Designing a minibinder against a secreted protein from Halobacteria

The target is a secreted protein from Halobacteria, or possibly one domain of it, and the binder is a minibinder of 77 residues.

Target sequence: MERRDVLGTACSFVVAAVADCLSDQDEIGMSDSVPTEITNWEATRDLAQDAVPASDEPPRITVDGDSTVVVEGYIIYPSGNCDELVISPDRTEYDPEDGSLSVWVGYIRDQEPGEDCSIPESSTPYQVRVSFDDGVPDTVTALEYGSHGEREATKP

Starting binder: QNLFPGFGDFASTRRLARRYPDPDRLLAAIRARARAMPRYRVEAEIRRRGGRLWLYLYVYDRRRGRRSLAAIRLPPQ

Modelled complex:
Amino acid sequence: MERRDVLGTACSFVVAAVADCLSDQDEIGMSDSVPTEITNWEATRDLAQDAVPASDEPPRITVDGDSTVVVEGYIIYPSGNCDELVISPDRTEYDPEDGSLSVWVGYIRDQEPGEDCSIPESSTPYQVRVSFDDGVPDTVTALEYGSHGEREATKP
Amino acid sequence: QNLFPGFGDFASTRRLARRYPDPDRLLAAIRARARAMPRYRVEAEIRRRGGRLWLYLYVYDRRRGRRSLAAIRLPPQ
Repeated sequence: MERRDVLGTACSFVVAAVADCLSDQDEIGMSDSVPTEITNWEATRDLAQDAVPASDEPPRITVDGDSTVVVEGYIIYPSGNCDELVISPDRTEYDPEDGSLSVWVGYIRDQEPGEDCSIPESSTPYQVRVSFDDGVPDTVTALEYGSHGEREATKP
Repeated sequence: QNLFPGFGDFASTRRLARRYPDPDRLLAAIRARARAMPRYRVEAEIRRRGGRLWLYLYVYDRRRGRRSLAAIRLPPQ
């Protein structure tokens, strides 16, 4: 912006239509369409415990800005060495026909026969952020599978 | 959207992908920047998912003890 440097801005293009003038021009300014695809996925763990729901509560679902869904929680799993904590984009699914996003955070038992589960119960606060090409889904379901079973939150 | 503050400008990950459209050069550039910032341990890989390439970044902030994972869709090749 000075900008223009834009170059970079500008980038080029994908963006070129960045601002996507189309919607501005049409007055149809519709903002209730659902996204077509996920463009970015991020997760962080070991953040402050007081920034997320308690371990006995469902995950919290919020929207950040125009196009990002945020899922936050605190997961407890039975053993730090016999259980694999799974916080992965491979467990996030978006169905554009339904406008529905599903985010799963949980553990999978990964114990070899005879293995001692020497690391005890382990836990972490977590945040997952899922960004889209346009807007946010109509429905978000967050599933958390921890030591005490499954918890679910849904945002209409 | 900064996964790891101090690792340079992170809005810049997409800018790096534009500068280095070849995935191997992109990974090399990320790894070179990570070596210049000893506070962070950074692992990077590119996976194909759904017909598109995605950059996976695994970042450990040694000072805060904080781990992050990002998966960023790359432009069409």

The site centers on a target strand running from Thr39 to Thr44, flanked by the loop residues Glu37, Ile38, Arg45 and Asp46, with Ile87 and Pro89 nearby. The starting binder lays its third strand alongside, pairing backbone to backbone as in a beta sheet. Every structure and every statement about binding here comes from computation, not measurement. Each mutant is built on the best design so far, initially the starting binder, and compared with it.

We begin with Arg73 to Pro, in the binder's third strand. The arginine rests against target Glu37 and Thr39, forming a salt bridge with the first and a backbone hydrogen bond with the second. The swap is predicted to diminish affinity, and the mutant has no reliably modelled position on the target. Proline lacks a backbone NH and fits poorly in strands, so it probably disturbs the pairing.

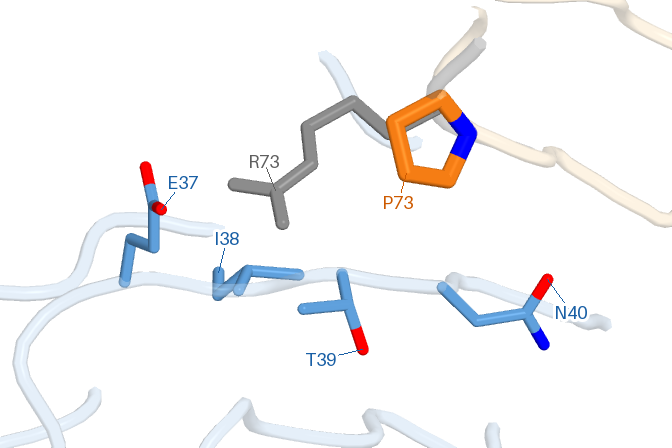
Arg73 to Pro laid onto the earlier pose near target Glu37, Thr39 and Asn40, with the old side chain gray, the new one orange and target residues blue. Dashes in these pictures mark polar contacts in a single prediction; the text goes by what most predictions agree on, which may be fewer bonds.

Next is Trp54 to Thr, in the second strand, where the tryptophan lies against target Ile38 and Thr39. Benchmarked against the best design so far, this mutant ranks lower for predicted binding, and its placement is uncertain. Threonine suits a strand, but is likely too small to cover the surface that the broad indole ring covers.

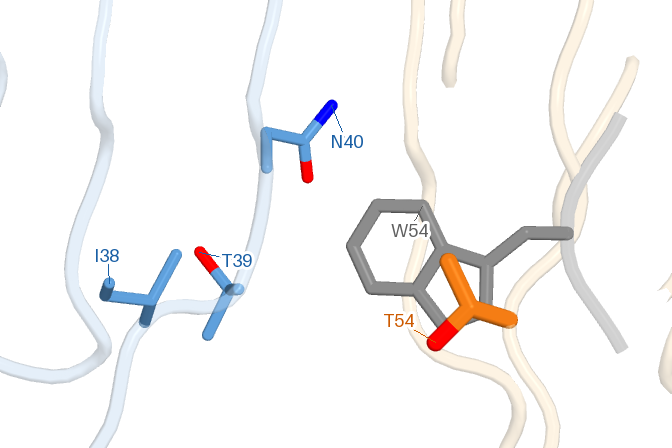
Trp54 to Thr beside target Ile38, Thr39 and Asn40.

Now take Arg14 to Ala together with Ala71 to Ser. Arg14, in the first helix, only grazes target Thr39 and Asn40. Ala71, in the third strand, pairs its backbone with target Trp41 and touches Pro89. Carrying both swaps, the design is expected to be a weaker binder, and no dependable complex emerges. A hydroxyl may be unwelcome between those nonpolar rings, but either swap could be responsible.

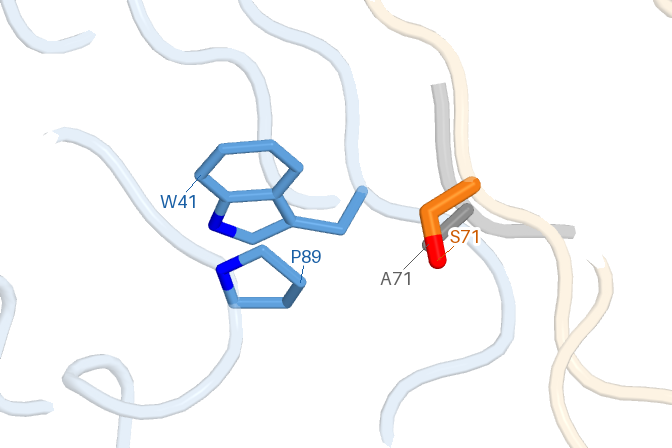
Ala71 to Ser beside target Trp41 and Pro89.

Another mutant combines Arg49 to Gln with Ala71 to Val. Arg49, in the first strand, leans on target Pro89 and hydrogen bonds to its backbone, while Ala71 meets Trp41 and Pro89. Once these swaps are introduced, predicted binding is neither tighter nor weaker. The modelled arrangement is unreliable, however, so this is thin evidence that valine fits. The starting binder stays.

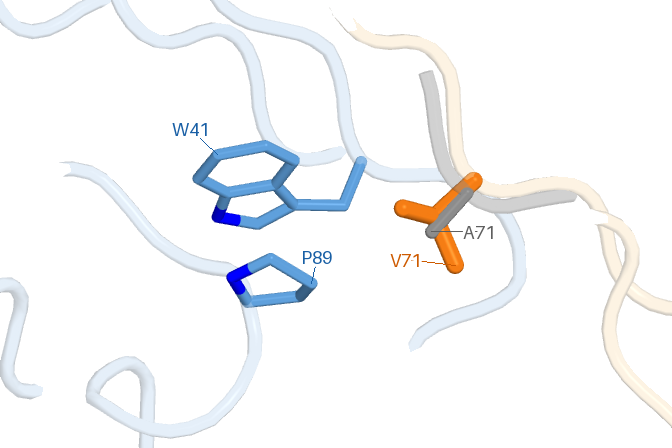
Ala71 to Val laid onto the earlier pose, with target Trp41 and Pro89.

Arg73 to Ile returns to the residue that contacts target Glu37 and Thr39. This swap seems to leave predicted affinity intact. Isoleucine keeps the backbone bond and the packing with Thr39, and binder Arg52 takes over the salt bridge to Glu37. Set beside proline, this suggests that strand pairing matters more here than the charge, at least when a neighbor can supply that charge. With no gain, Arg73 remains.

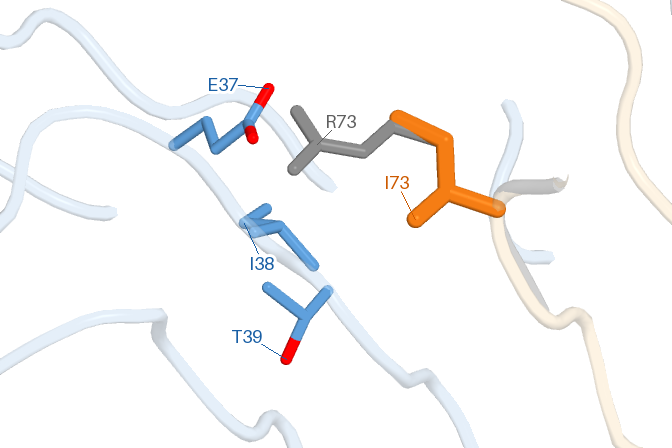
Arg73 to Ile with the old binder laid onto the new pose, near target Glu37, Ile38 and Thr39.

Consider Phe7 to Ser with Ala70 to Arg. Phe7 sits in a loop without any consistent target contact, and Ala70, in the third strand, just brushes target Trp41 and Glu42. The mutant ranks higher for predicted binding and becomes the best design so far. Arg70 lies against Glu42 and forms a salt bridge with it, binder Phe10 settles against the same glutamate, and Ser7 lightly touches target Glu42 and Arg129. The new charge pair is a plausible reason, although this comparison cannot separate the swaps.

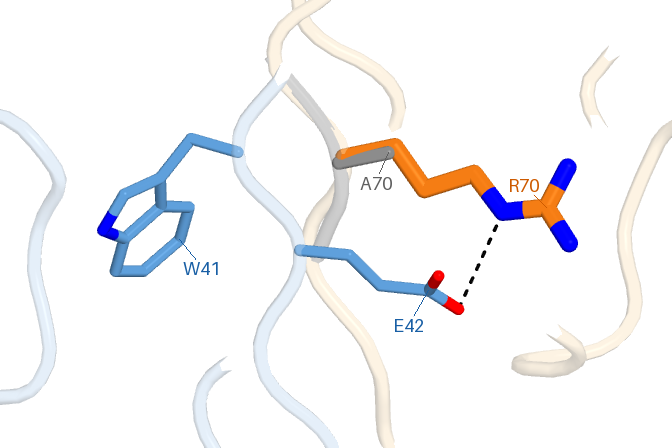
Ala70 to Arg beside target Trp41 and Glu42.

On that design we make Arg14 to Asn and Arg67 to His. Arg14 now has no lasting contact. Arg67, in the third strand, pairs its backbone with target Arg45 and forms a salt bridge with Asp46, but also puts its positive charge close to that of Arg45. With these swaps, the design is a stronger binder by prediction, and both are carried forward.

Asn14 hydrogen bonds to target Asn40, which binder Ile72 now touches too. His67 keeps the backbone pairing, rests on Arg45 and hydrogen bonds to Asp46. A mostly neutral histidine can engage the acid without repelling the arginine next door, so both swaps offer a reasonable explanation.

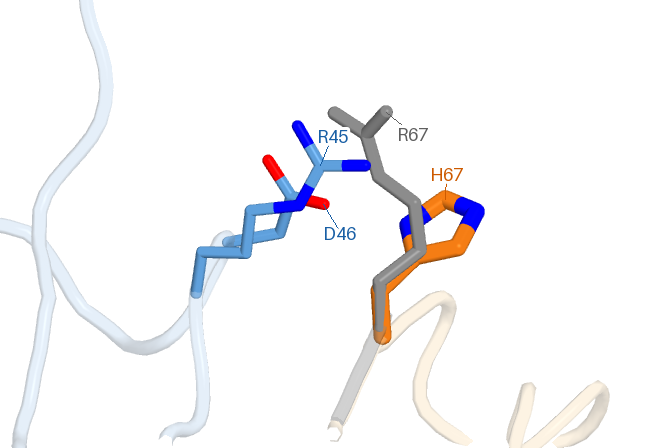
Arg67 to His beside target Arg45 and Asp46.

Arg47 to Ile and Arg49 to His both alter the first strand. In the current complex Arg47 makes no regular contact, while Arg49 lies against target Asp90 in a salt bridge. Once the pair is introduced, modelled binding becomes weaker. Neither new residue holds on to the target. Losing the salt bridge may contribute, as may removing positive charge opposite an acidic protein, though the earlier mutant with Gln49 showed no clear penalty.

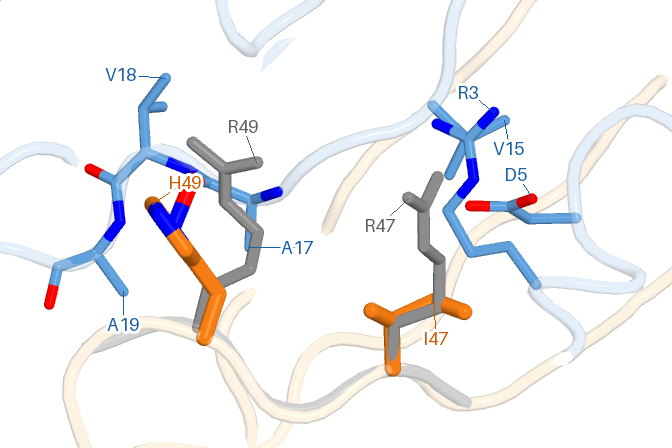
Arg47 to Ile and Arg49 to His with the old binder laid onto the new pose, and target Arg3, Asp5, Val15, Ala17, Val18 and Ala19 drawn.

Now pair Arg70 to Asn with Arg73 to Tyr. These arginines form salt bridges with target Glu42 and Glu37 respectively, and Arg73 also pairs with Thr39. The swaps are predicted to diminish affinity sharply, leaving no trustworthy pose. Removing both charges from the pairing strand is a likely cause, but the share of each is unknown.

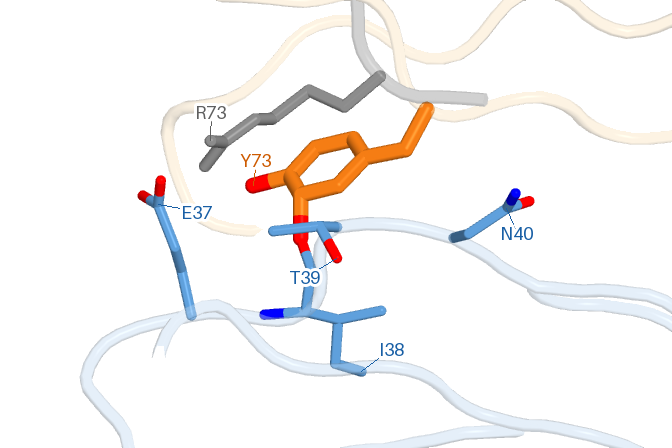
Arg73 to Tyr near target Glu37, Ile38, Thr39 and Asn40.

Arg70 to Ala, made alone, tests the residue that bridges to target Glu42. Against the best design so far, it ranks far lower for predicted binding. Alanine only skims target Trp41 and Glu42, and the binder shifts. Its Gly8 loses a backbone hydrogen bond to Glu42, its Phe10 leaves target Asn40, and its Tyr56 leaves target Pro89. In this particular sequence, Arg70 appears to steady the wider interface.

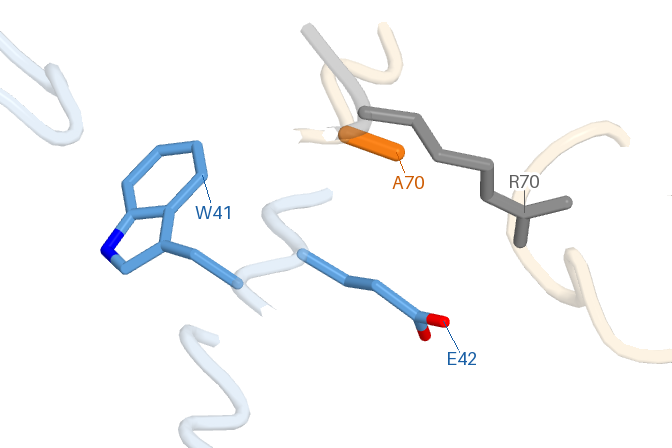
Arg70 to Ala with the old binder laid onto the new pose, beside target Trp41 and Glu42.

The next mutant carries Ser7 to Tyr and Arg73 to Val. Ser7 is in glancing contact with target Glu42 and Arg129, and Arg73 engages Glu37 and Thr39. The result is expected to be a much weaker binder, and it cannot be placed with confidence. Since the similar isoleucine was tolerated at position 73, a bulky ring at position 7 is a suspect. That tolerance was seen in an earlier design, however, so valine is not cleared.

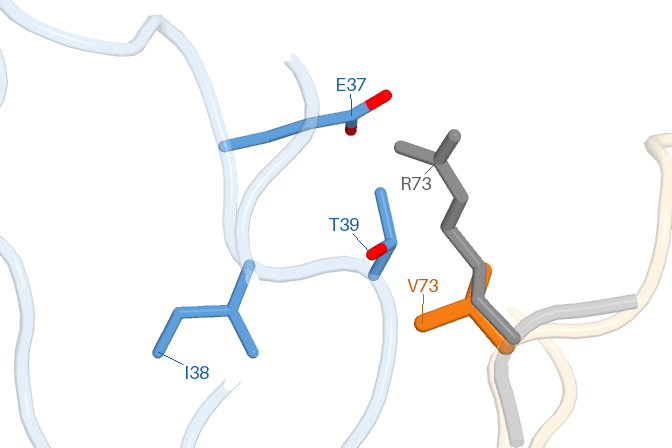
Arg73 to Val near target Glu37, Ile38 and Thr39.

His67 to Tyr and Leu69 to Met sit on the same face of the third strand. His67 contacts target Arg45 and Asp46, while Leu69 rests on Trp41 and pairs its backbone with Ala43. With both introduced, predicted binding becomes far weaker and the pose is left unresolved. The larger tyrosine may fit poorly where histidine met Arg45 and Asp46, but this mutant alone cannot assign the loss.

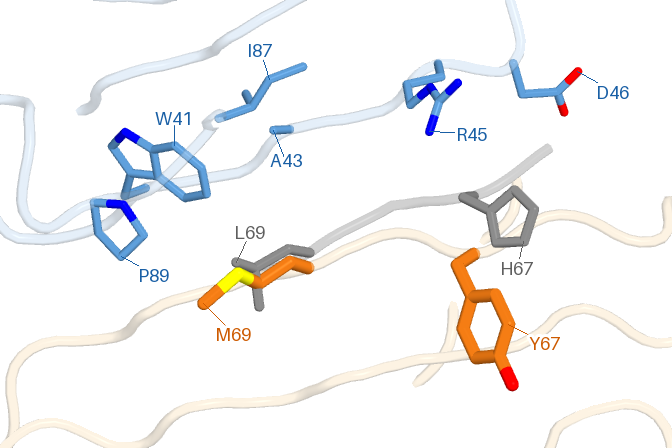
His67 to Tyr and Leu69 to Met among target Trp41, Ala43, Arg45, Asp46, Ile87 and Pro89.

Then come Arg66 to Lys and Ala71 to Arg. Arg66, in the third strand, lies against target Thr44 and Leu47, and Ala71 both touches and pairs with Trp41. Together they seem to diminish predicted affinity greatly, and no credible complex forms in the model. The first swap conserves charge, whereas the second puts a long charged chain against a nonpolar ring, which makes it the likelier cause.

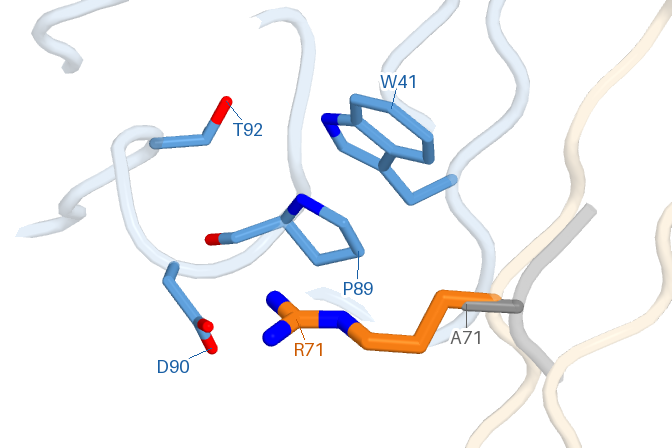
Ala71 to Arg laid onto the earlier pose, near target Trp41, Pro89, Asp90 and Thr92.

Ala71 to Phe changes only the small residue facing target Trp41. This mutant ranks far below the best design so far for predicted binding, and its position is uncertain. Phenylalanine is nonpolar like its surroundings, so size is the probable difficulty: the ring may keep the strands from closing up properly.

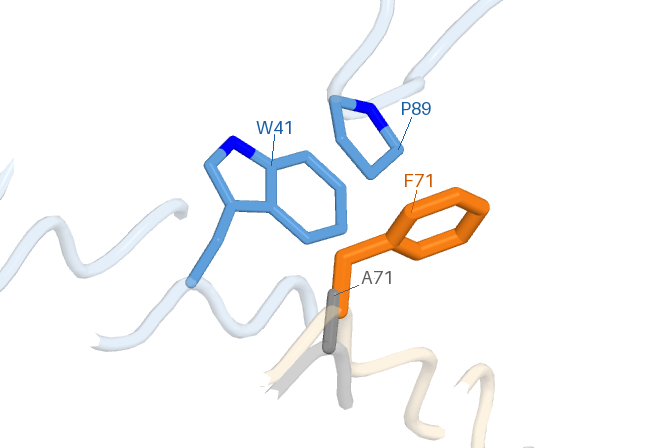
Ala71 to Phe laid onto the earlier pose, with target Trp41 and Pro89.

Now combine Leu69 to Met with Arg70 to Ala. Leu69 meets target Trp41 and Ala43, and Arg70 holds the salt bridge to Glu42. Carrying these swaps, the design is predicted to be a stronger binder, and it becomes the best design so far. Met69 keeps the backbone bond and nestles against both Trp41 and Ala43, while binder Ala71 regains contact with target Pro89. Ala70 hardly reaches the target, and binder Gly8, Phe10 and Ser68 lose contacts with target Glu42, Asn40 and Thr44 respectively.

Ala70 alone was very costly in the same parent, so methionine makes the difference here. Its flexible, unbranched chain may fit this surface well enough to make the salt bridge dispensable. This also casts more suspicion on Tyr67 in the earlier pair, although Met69 may behave differently beside Arg70.

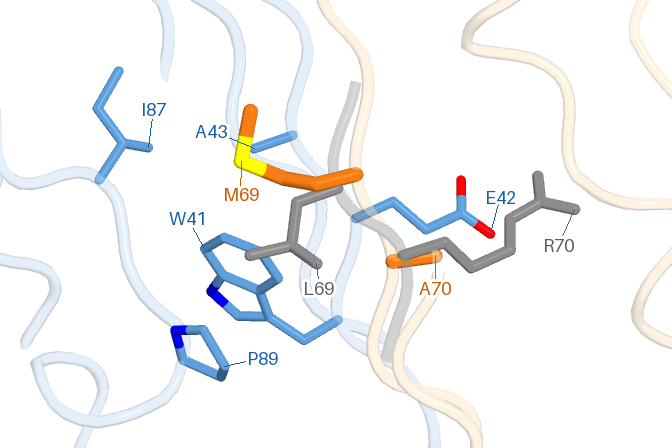
Leu69 to Met and Arg70 to Ala among target Trp41, Glu42, Ala43, Ile87 and Pro89.

On this design we make Arg66 to Lys alone, replacing the arginine that touches target Thr44 and Leu47. Once it is introduced, predicted binding becomes tighter, and the swap is kept. The binder shifts, and Lys66 lies against target Asp46. Binder Ser7 now hydrogen bonds to Asp46, Arg64 forms a salt bridge with it, and Asn14 hydrogen bonds to target Glu42, while Met69 gives up its side-chain contact with Ala43. The gain probably comes from this rearrangement, which the slimmer lysine may permit.

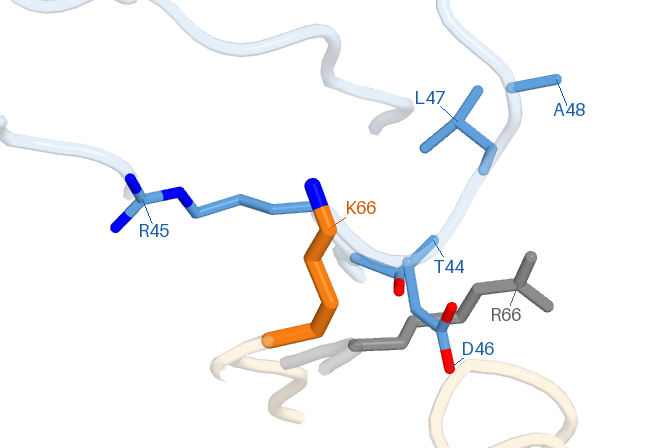
Arg66 to Lys near target Thr44, Arg45, Asp46, Leu47 and Ala48.

Take Arg63 to Glu with Ala71 to Phe. Arg63 is a loop residue with no persistent target contact, and Ala71 pairs its backbone with target Trp41. The swaps are predicted to diminish affinity sharply. Glu63 makes no consistent contact either, while Phe71 keeps the backbone bond and touches target Trp41 and Pro89. These contacts do not explain the loss. Phenylalanine was already costly alone, and added negative charge near an acidic target may also hurt.

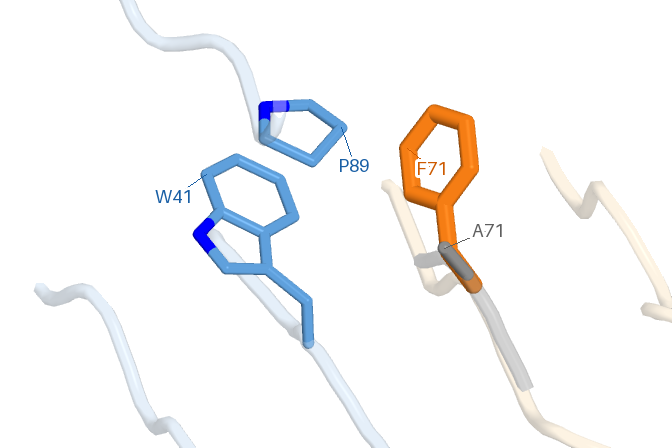
Ala71 to Phe beside target Trp41 and Pro89.

The best design overall is therefore the one made by Arg66 to Lys alone. It carries Ser7, Asn14, Lys66, His67 and Met69, with position 70 back at its original alanine. It ranks far above the start for predicted binding, and its interface is modelled with confidence.

Final binder: QNLFPGSGDFASTNRLARRYPDPDRLLAAIRARARAMPRYRVEAEIRRRGGRLWLYLYVYDRRRGKHSMAAIRLPPQ

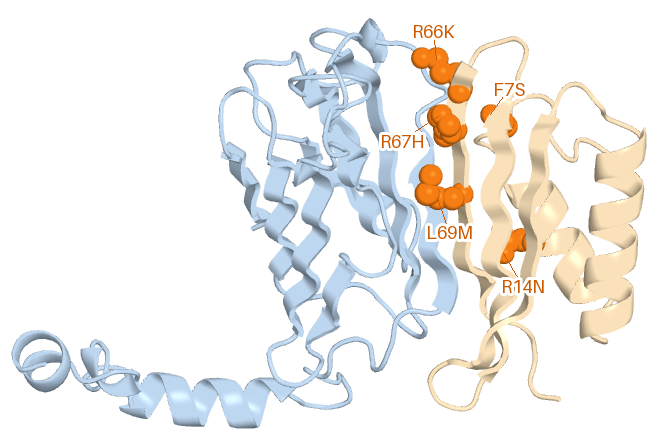
The whole final complex, with the target pale blue, the binder pale orange and side chains that differ from the start as orange spheres.

For this target, the predictions favor an unbroken strand in which binder positions 67, 69, 71 and 73 pair with target Arg45, Ala43, Trp41 and Thr39. Along it they favor a neutral polar histidine at 67, a flexible nonpolar methionine at 69 and a small alanine at 71. Position 73 does well with arginine facing target Glu37, though isoleucine served in the starting design. Position 70 needs its arginine beside Leu69, but can be alanine beside Met69.

Around the strand, they favor the broad ring of binder Trp54 over target Thr39, and Lys66 and Arg64 near target Asp46. Small polar residues at binder positions 7 and 14 supply hydrogen bonds to target Asp46, Asn40 and Glu42, although neither was tested alone. They argue against proline in the pairing strand, bulk at 71 and a small residue at 54, and less firmly against tyrosine at 7 or 67 and the joint loss of Arg47 and Arg49.